# Refitting a minibinder to a poppy sulfotransferase

A phenylalanine in a loop of the target, a sulfotransferase from Papaver, offered both an aromatic ring to lean against and a backbone to hydrogen-bond with. The first helix of a 94-residue minibinder used both, while its second helix lay along a neighboring surface.

Target sequence: MASTQWRDSKLHGCEEADRKSTQKTSRDLLSSIPKQKAWMRSDHIYQYQNFWYGAAELQGVISMQRNFKALDTDLIVATYPKCGTTWLKALSFAIINRYHFNTATSKQHHPLLTNNPHLLLPFLDHVYSADRNPDLTCFSVNNRLLATHFPLAPLLESIKDSNCKLIYICRDPKDTFVSFWHFIAKIRTKNLENISLEEFCKQFCDGVVEYGSFWDHAVGYWKMSLQFPERVLFLKYEELKKEPNLHVIKLAEFLGYPFSAEEESGGVVEELLELCSFDHLSNLEVNKNGKLPSLEIGCNTFFRRGEVGDHVNYLTPAMIERLDKITEEKFLGYGLKLG

Starting binder: MKEKSEEAKALFSTAQTAAQTIKQFIVQPILRFEKTGNKKEAEEFKEEIELWLKSTKENIESIDVLSKEDKKYLLKLYNEAKKEYDKFLKKFFS

The two are predicted to dock like this:
Amino acid sequence: MASTQWRDSKLHGCEEADRKSTQKTSRDLLSSIPKQKAWMRSDHIYQYQNFWYGAAELQGVISMQRNFKALDTDLIVATYPKCGTTWLKALSFAIINRYHFNTATSKQHHPLLTNNPHLLLPFLDHVYSADRNPDLTCFSVNNRLLATHFPLAPLLESIKDSNCKLIYICRDPKDTFVSFWHFIAKIRTKNLENISLEEFCKQFCDGVVEYGSFWDHAVGYWKMSLQFPERVLFLKYEELKKEPNLHVIKLAEFLGYPFSAEEESGGVVEELLELCSFDHLSNLEVNKNGKLPSLEIGCNTFFRRGEVGDHVNYLTPAMIERLDKITEEKFLGYGLKLG
Amino acid sequence: MKEKSEEAKALFSTAQTAAQTIKQFIVQPILRFEKTGNKKEAEEFKEEIELWLKSTKENIESIDVLSKEDKKYLLKLYNEAKKEYDKFLKKFFS
């Protein structure tokens, strides 16, 4: 019932105008859309349908709009970068597959023990950037468990005729910004100018960063989670950390794999949380030497100490005030409050 | 062991996804490294992909519940990812 309603609520006007512009060749499109100097691995970022992308990710979102049609059983993990992606991928994978790995013998073969979580969910942004018709076929699946950093609005055409489910996790933008800053500092090429923390903070606040703005990205998923709670689950990273059992049970129910009373009383939720914990995953051989951007910046950016967030170690009071003011301005009218 | 149990189906799908994902991770960096010439980034990526390829191959070979036919198919997918990796090596490290 709820799924059919969201097909009628797609963003009006934007898709019609963008449909006409996307009929241009890729070269023509890049020359005709707004662009800005980039601070990551790309020379430029481009504004497309009110969000910013590097060239590869722009190709991915356009290809996805043309070629991806969600299935009714698709489960899509959606995140802004540096908001708890690795943890949510691991949790989602473990939840939906737990029945397959519930004996002493089968637990020893659990895929999370020998696979980085990022290998277990196809990342649509890059899959569709590389191949216009990628093979997403998975043998043996009730569900395709997929991942993206794309904002919701440009994906509506791909999902509107399906009952697919999206799971979004949002983190305090101050901690997200600091994590993003450290990532930039580590991957910067010698061909790009150095950017100061203050200058990058301005760009982040202006939303002129990859997948930006952070706030429009989050608001898009938040609004849909209120309108279509059976199709979009919005998680807050800080709440997941404070009450992980509660949120894992909620996530499992949303995914269509609720824990039974016997599983809850039998410690299955805690076993799953231990399997997916930072301490456990980060010490596995397959993950110890990983240098993927999310692993390079470290799982410890997903796990703050129980005090004021890590951002106070890097941001001036003025930067904090600026980020908090934008957050209030962008979120308050929709009732979205982060811890 | 000859018939595919629910566990065998899940392990098959996981191995299939991992091999295809590694292949995709290789394609994107080739395109970027050609443009930037960033050898340090290419070296870091090489170490990571080697670890993932090794782990994926070992996982496929160690899954007792899969038939020889299923393992042969999964190793074919692994070899496709390995071929893309070998192209990457020849382009940037030969």

All structures and binding effects here were model predictions, and experiments might show otherwise. At each step, a script made replacements in the parent, meaning the best design so far.

## Both helices and the target's F139 loop

Step 1 combined L11P, E48M and N59R. The binder's L11 had rested on the target's F101, E48 had grazed K291, and N59 had hydrogen-bonded to T114. Our model suggested that the trio severely hindered recognition of the target, and it was dropped. No reliable complex emerged. Proline could have disrupted the first helix, but the three effects could not be separated.

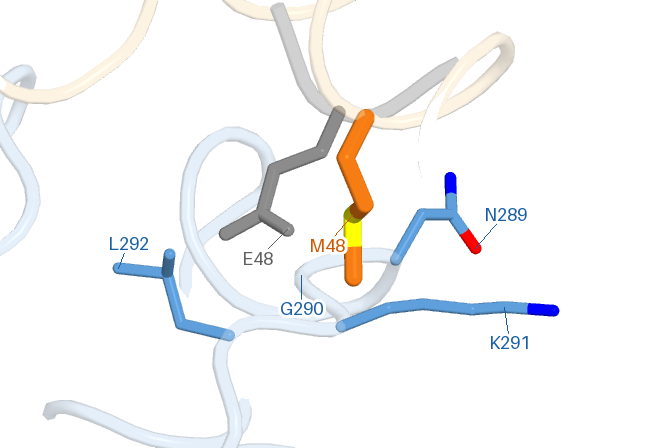
E48M overlaid on the parent's pose near target K291 and L292, with the old side chain gray, the new one orange and target residues blue. In every panel, a dashed line is a polar contact in that particular model; the text goes by what most predictions agree on, which may be fewer bonds.

Step 2 tried Q16I, where the glutamine had hydrogen-bonded to the backbone of the target's F139. As far as predicted binding went, this was highly detrimental, and Q16 stayed. The variant could not be placed with confidence. An isoleucine side chain forms no hydrogen bonds, so it presumably left this loop without a polar partner.

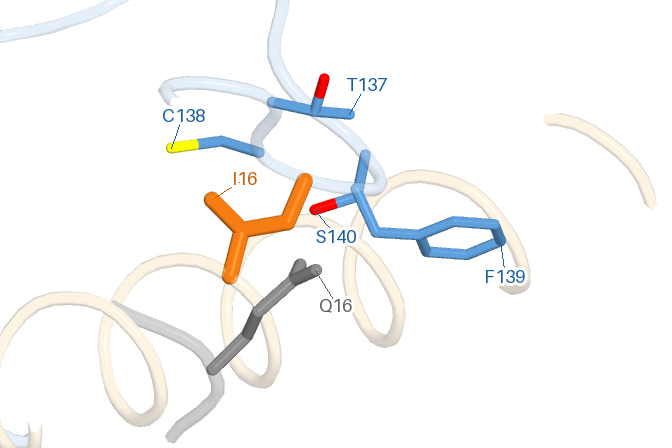
Q16I overlaid on the parent's pose beside target T137, C138, F139 and S140.

## The middle of the first helix

Step 3 made F25Y, adding a hydroxyl to a ring that had lain against the target's L119. The binder was predicted to hold the target about as tightly as before, and the parent was retained. Y25 hydrogen-bonded to the backbone of target H118 and touched L295 instead of L119. With small gains and a loss elsewhere, the changes may simply have balanced.

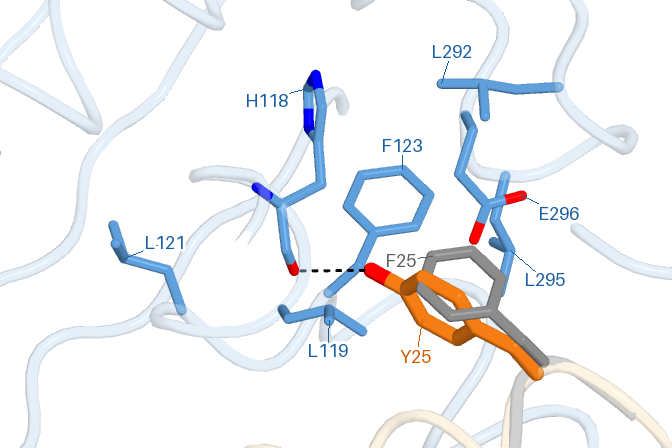
F25Y near target H118, L119 and L295.

Step 4 shortened a side chain that had leaned on the target's V127, through Q24N. The model suggested that this enhanced recognition, and it became the parent. N24 only brushed V127 and A130, but the binder's Q28 gained a hydrogen bond to the backbone of target S129 and contact with A130, while F25 left L119. The shorter amide perhaps let the helix settle differently.

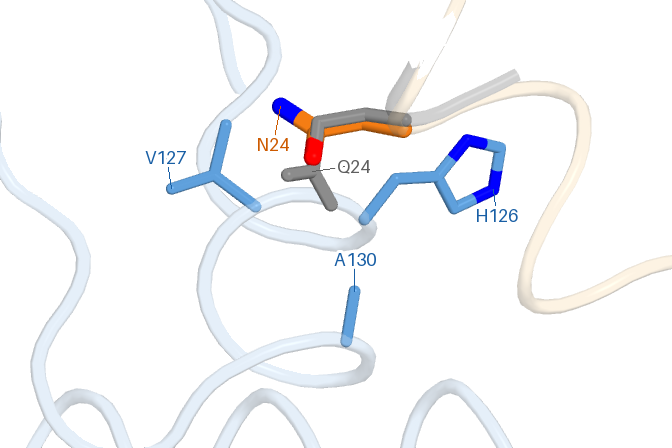
Q24N beside target H126, V127 and A130.

## Around the target's F101 and H109

Step 5 combined E7R, L11V and L51E. The binder's E7 had touched target S106 and hydrogen-bonded to H109, L11 had nestled among F101, H109 and P111, and L51 had covered V286. For modelled binding, the set was very harmful and was discarded. No dependable arrangement was found. Reversing a charge, shrinking a side chain and putting an acid against valine were all plausible causes.

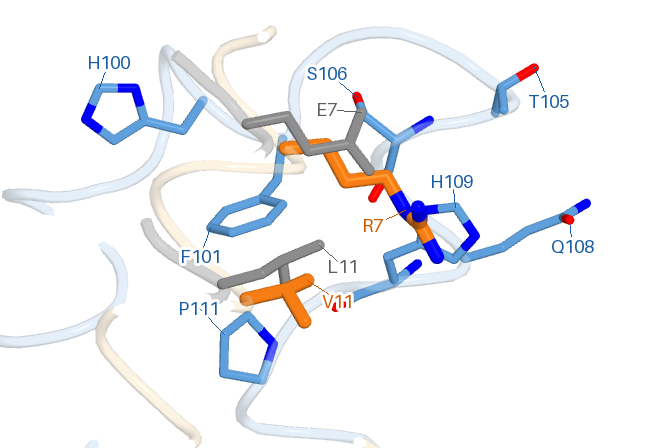
E7R and L11V overlaid on the parent's pose near target F101, S106, H109 and P111.

Step 6 tested L11H alone, at the same leucine among the target's F101, H109 and P111. It left the binder with tighter predicted binding and was carried forward. H11 kept F101 and H109 but released P111, and the binder's Q28 lost the contacts gained in step 4. A flat imidazole may have suited the two neighboring rings, though the contacts alone did not explain the gain.

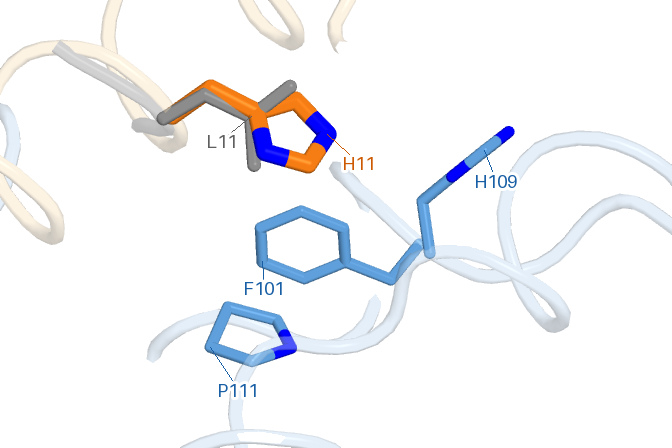
L11H with target F101, H109 and P111.

## The second helix and the target's L119 patch

Step 7 introduced E44F, where the glutamate had only skimmed the target's K291. Our model indicated improved recognition, so F44 joined the parent. The ring settled against target K186 and I187, the binder shifted, and its R32 formed a salt bridge with target E57. Isoleucine and the hydrocarbon stem of lysine likely made a better seat for a ring than for a carboxylate.

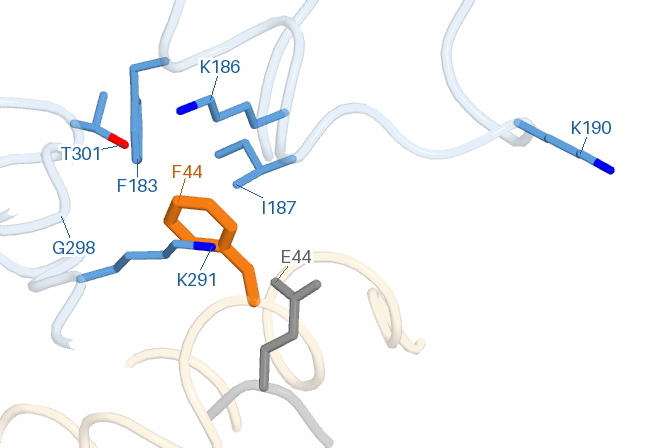
E44F near target F183, K186, I187 and K291.

Step 8 combined F25Q, L31R and E48M. The binder's F25 had lacked a steady partner, L31 had grazed target S129 and A130, and E48 had lain loosely by G290, L292, G298 and C299. In terms of computed binding, the set was detrimental and was not kept. M48 reached target F302, but Q25 and R31 found no lasting partners. The binder's Q28 lost its hydrogen bond to S129 and R32 its salt bridge, which may have outweighed the gains.

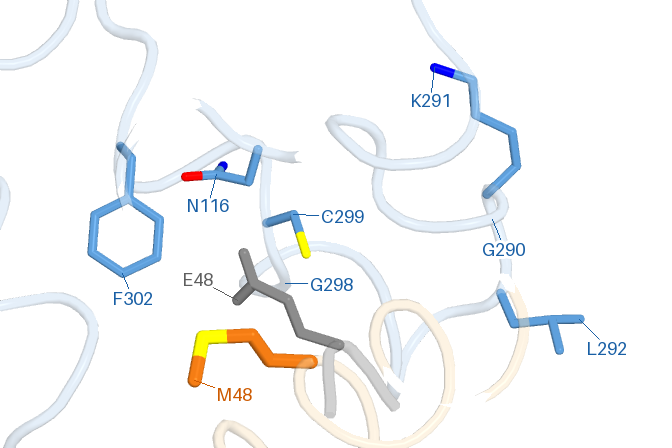
E48M near target K291, L292, C299 and F302.

Step 9 made T21P, at a threonine resting on the target's L119. The binder was expected to bind far less tightly, and T21 remained. The model could not settle on a complex. Proline lacks the backbone hydrogen that a helix needs, so it probably distorted the middle of the binding face.

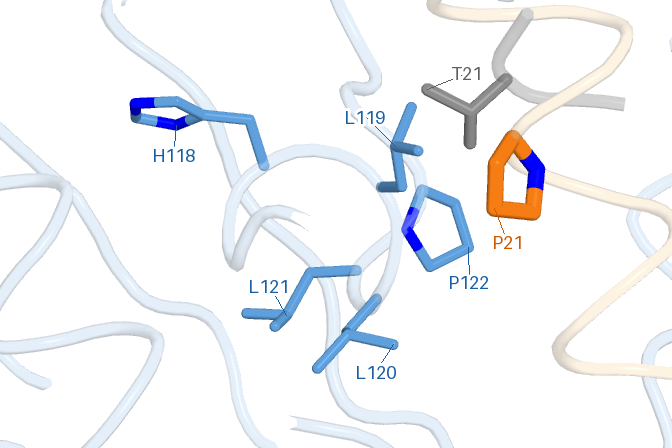
T21P overlaid on the parent's pose beside target L119, L120 and P122.

Step 10 tried E48R, at the glutamate lying loosely by the target's G290, L292, G298 and C299. The model suggested that this greatly hindered recognition, and it was rejected. No trustworthy placement resulted. A long, positive side chain may have been crowded here or repelled by the target's nearby K291.

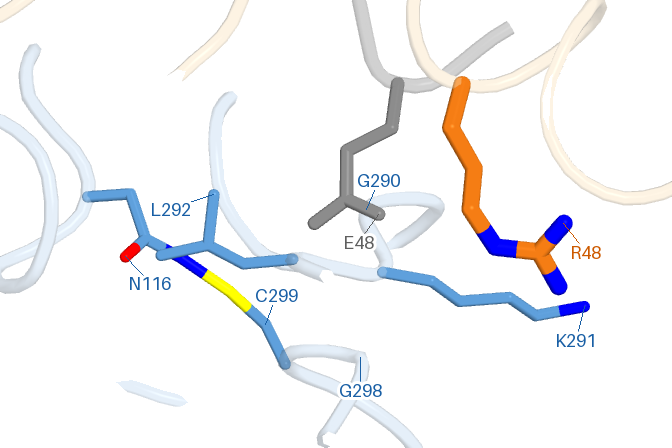
E48R overlaid on the parent's pose near target G290, K291, L292 and C299.

Step 11 combined T17I, Q20K and E48M. The binder's T17 had sat on target L120, L121 and P122, Q20 had lacked a stable contact, and E48 still lay loosely by L292. As far as predicted binding went, the combination was unfavorable, and the parent stood. I17 met target L120, P122 and F139, K20 touched C138, and M48 again reached F302. However, the binder's S13 lost its hydrogen bond to the F139 backbone, a loss the extra packing may not have repaid.

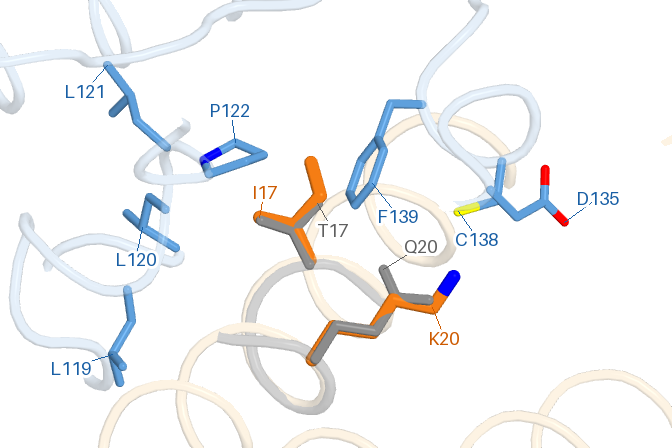
T17I and Q20K near target L120, P122, C138 and F139.

## The first helix's alanines

Step 12 made A10N, where the alanine's methyl group had fitted against the target's H100 and F101. Predicted binding became much weaker, and A10 stayed. The variant had no convincing bound position. An amide was probably too large and too polar for this close approach to two rings.

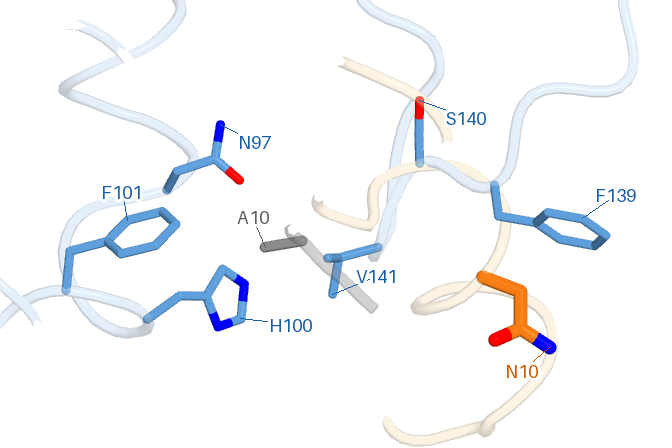
A10N overlaid on the parent's pose beside target H100 and F101.

Step 13 tried A18F, at an alanine in light contact with the target's N115 and L119. Our model pointed to badly impaired recognition, and the variant was set aside. Its placement was uncertain. Light contact need not mean spare room, and the ring may have wedged the surfaces apart.

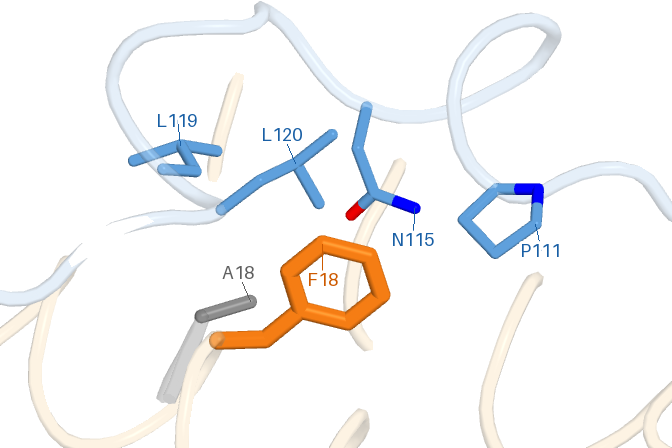
A18F overlaid on the parent's pose near target N115, L119 and L120.

Step 14 tested A10R, again at the methyl group facing the target's H100 and F101. For computed binding, this was strongly detrimental, and it was dropped. No credible complex was obtained. Together with A10N, the result suggested little room for a larger polar side chain, charged or not.

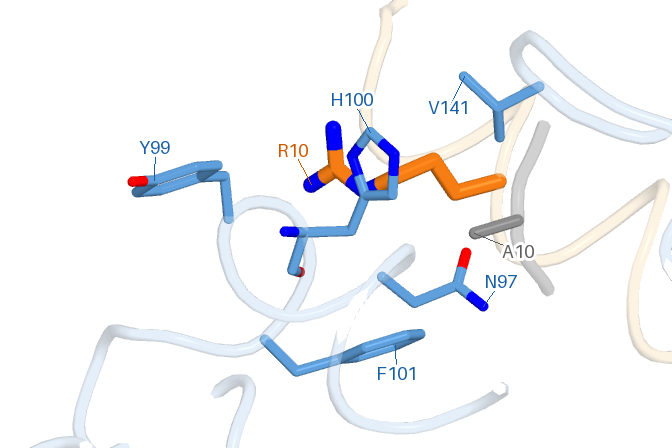
A10R overlaid on the parent's pose near target N97, H100 and F101.

## Along the length of the first helix

Step 15 enlarged a ring that had lain on the target's R41, through F33W. It left the binder with far weaker predicted binding, so F33 was retained. W33 touched target A56 instead, and the binder moved. Despite some new contacts, its E6 left target H100, T17 left L121, and S13 lost its bond to the F139 backbone. The bulkier ring apparently disturbed contacts far along the helix.

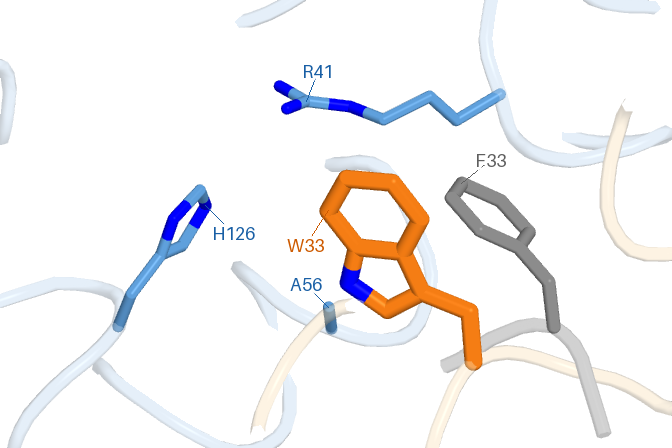
F33W near target R41, A56 and H126, with the parent overlaid on the new pose.

Step 16 combined T17V, F25L and L51W. The binder's T17 had rested on target L120, L121 and P122, F25 had lacked a steady partner, and L51 had covered V286. The model suggested sharply poorer recognition, and none was kept. It could not position the variant reliably. Tryptophan may have crowded V286, although no replacement was tested alone.

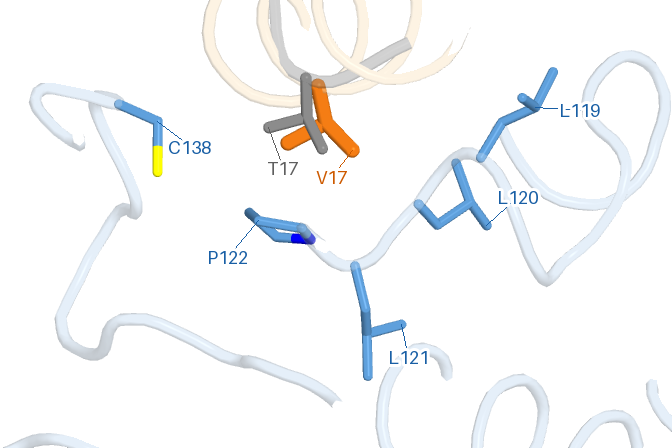
T17V overlaid on the parent's pose beside target L120, L121 and P122.

Step 17 combined Q16R, T17I and K35F. The binder's Q16 had by then been leaning on target C138, T17 had sat on L120, L121 and P122, and K35 had lacked a lasting contact. As far as predicted binding went, the set was beneficial and was adopted. R16 formed a salt bridge with target D135, hydrogen-bonded to the T137 backbone and lay against F139. I17 kept the threonine's nonpolar partners, F35 met target L30 and A55, and the binder's N38 gained a hydrogen bond to the backbone of target I187. Each new side chain seemed to suit its surroundings, but the credit belonged to the group, especially as T17I had also appeared in the unfavorable step 11.

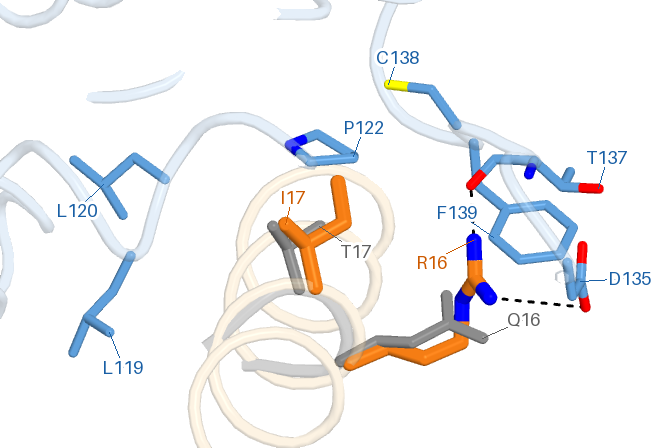
T17I and Q16R near target L120, P122, D135, T137 and F139.

## The whole interface

The best design came from step 17 and carried L11H, Q16R, T17I, Q24N, K35F and E44F. Its predicted binding was far better than the starting binder's, and its interface was modelled with confidence.

Final binder: MKEKSEEAKAHFSTARIAAQTIKNFIVQPILRFEFTGNKKEAEFFKEEIELWLKSTKENIESIDVLSKEDKKYLLKLYNEAKKEYDKFLKKFFS

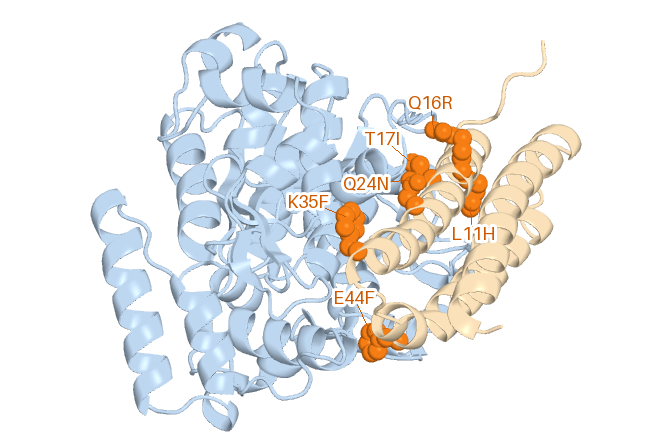
The final complex, with the target pale blue, the binder pale orange and side chains that differ from the start shown as orange spheres.

The predictions favored an unbroken first helix with a small A10 and an aromatic H11 against the target's F101. At the target's F139 loop, they favored hydrogen-bond donors, the binder's S13 and a long polar residue such as R16. The target's stretch from L119 to P122 was covered by the modestly sized I17, T21 and I22, with a small A18 alongside. Farther on, the short amide N24 was preferred, Q28 bonded to target S129, and R32 paired with target E57.

Phenylalanine was favored at binder position 44, against target K186 and I187, and, as part of a group, at 35, against target L30 and A55. The second helix also kept L51 on target V286, W52 on L119 and L292, and hydrogen bonds from S55 and N59 to T114.

The predictions argued against proline in the first helix, larger side chains at binder positions 10, 18 and 33, isoleucine at 16 and arginine at 48. Methionine at 48 appeared only in unfavorable combinations, so its own effect remained unresolved.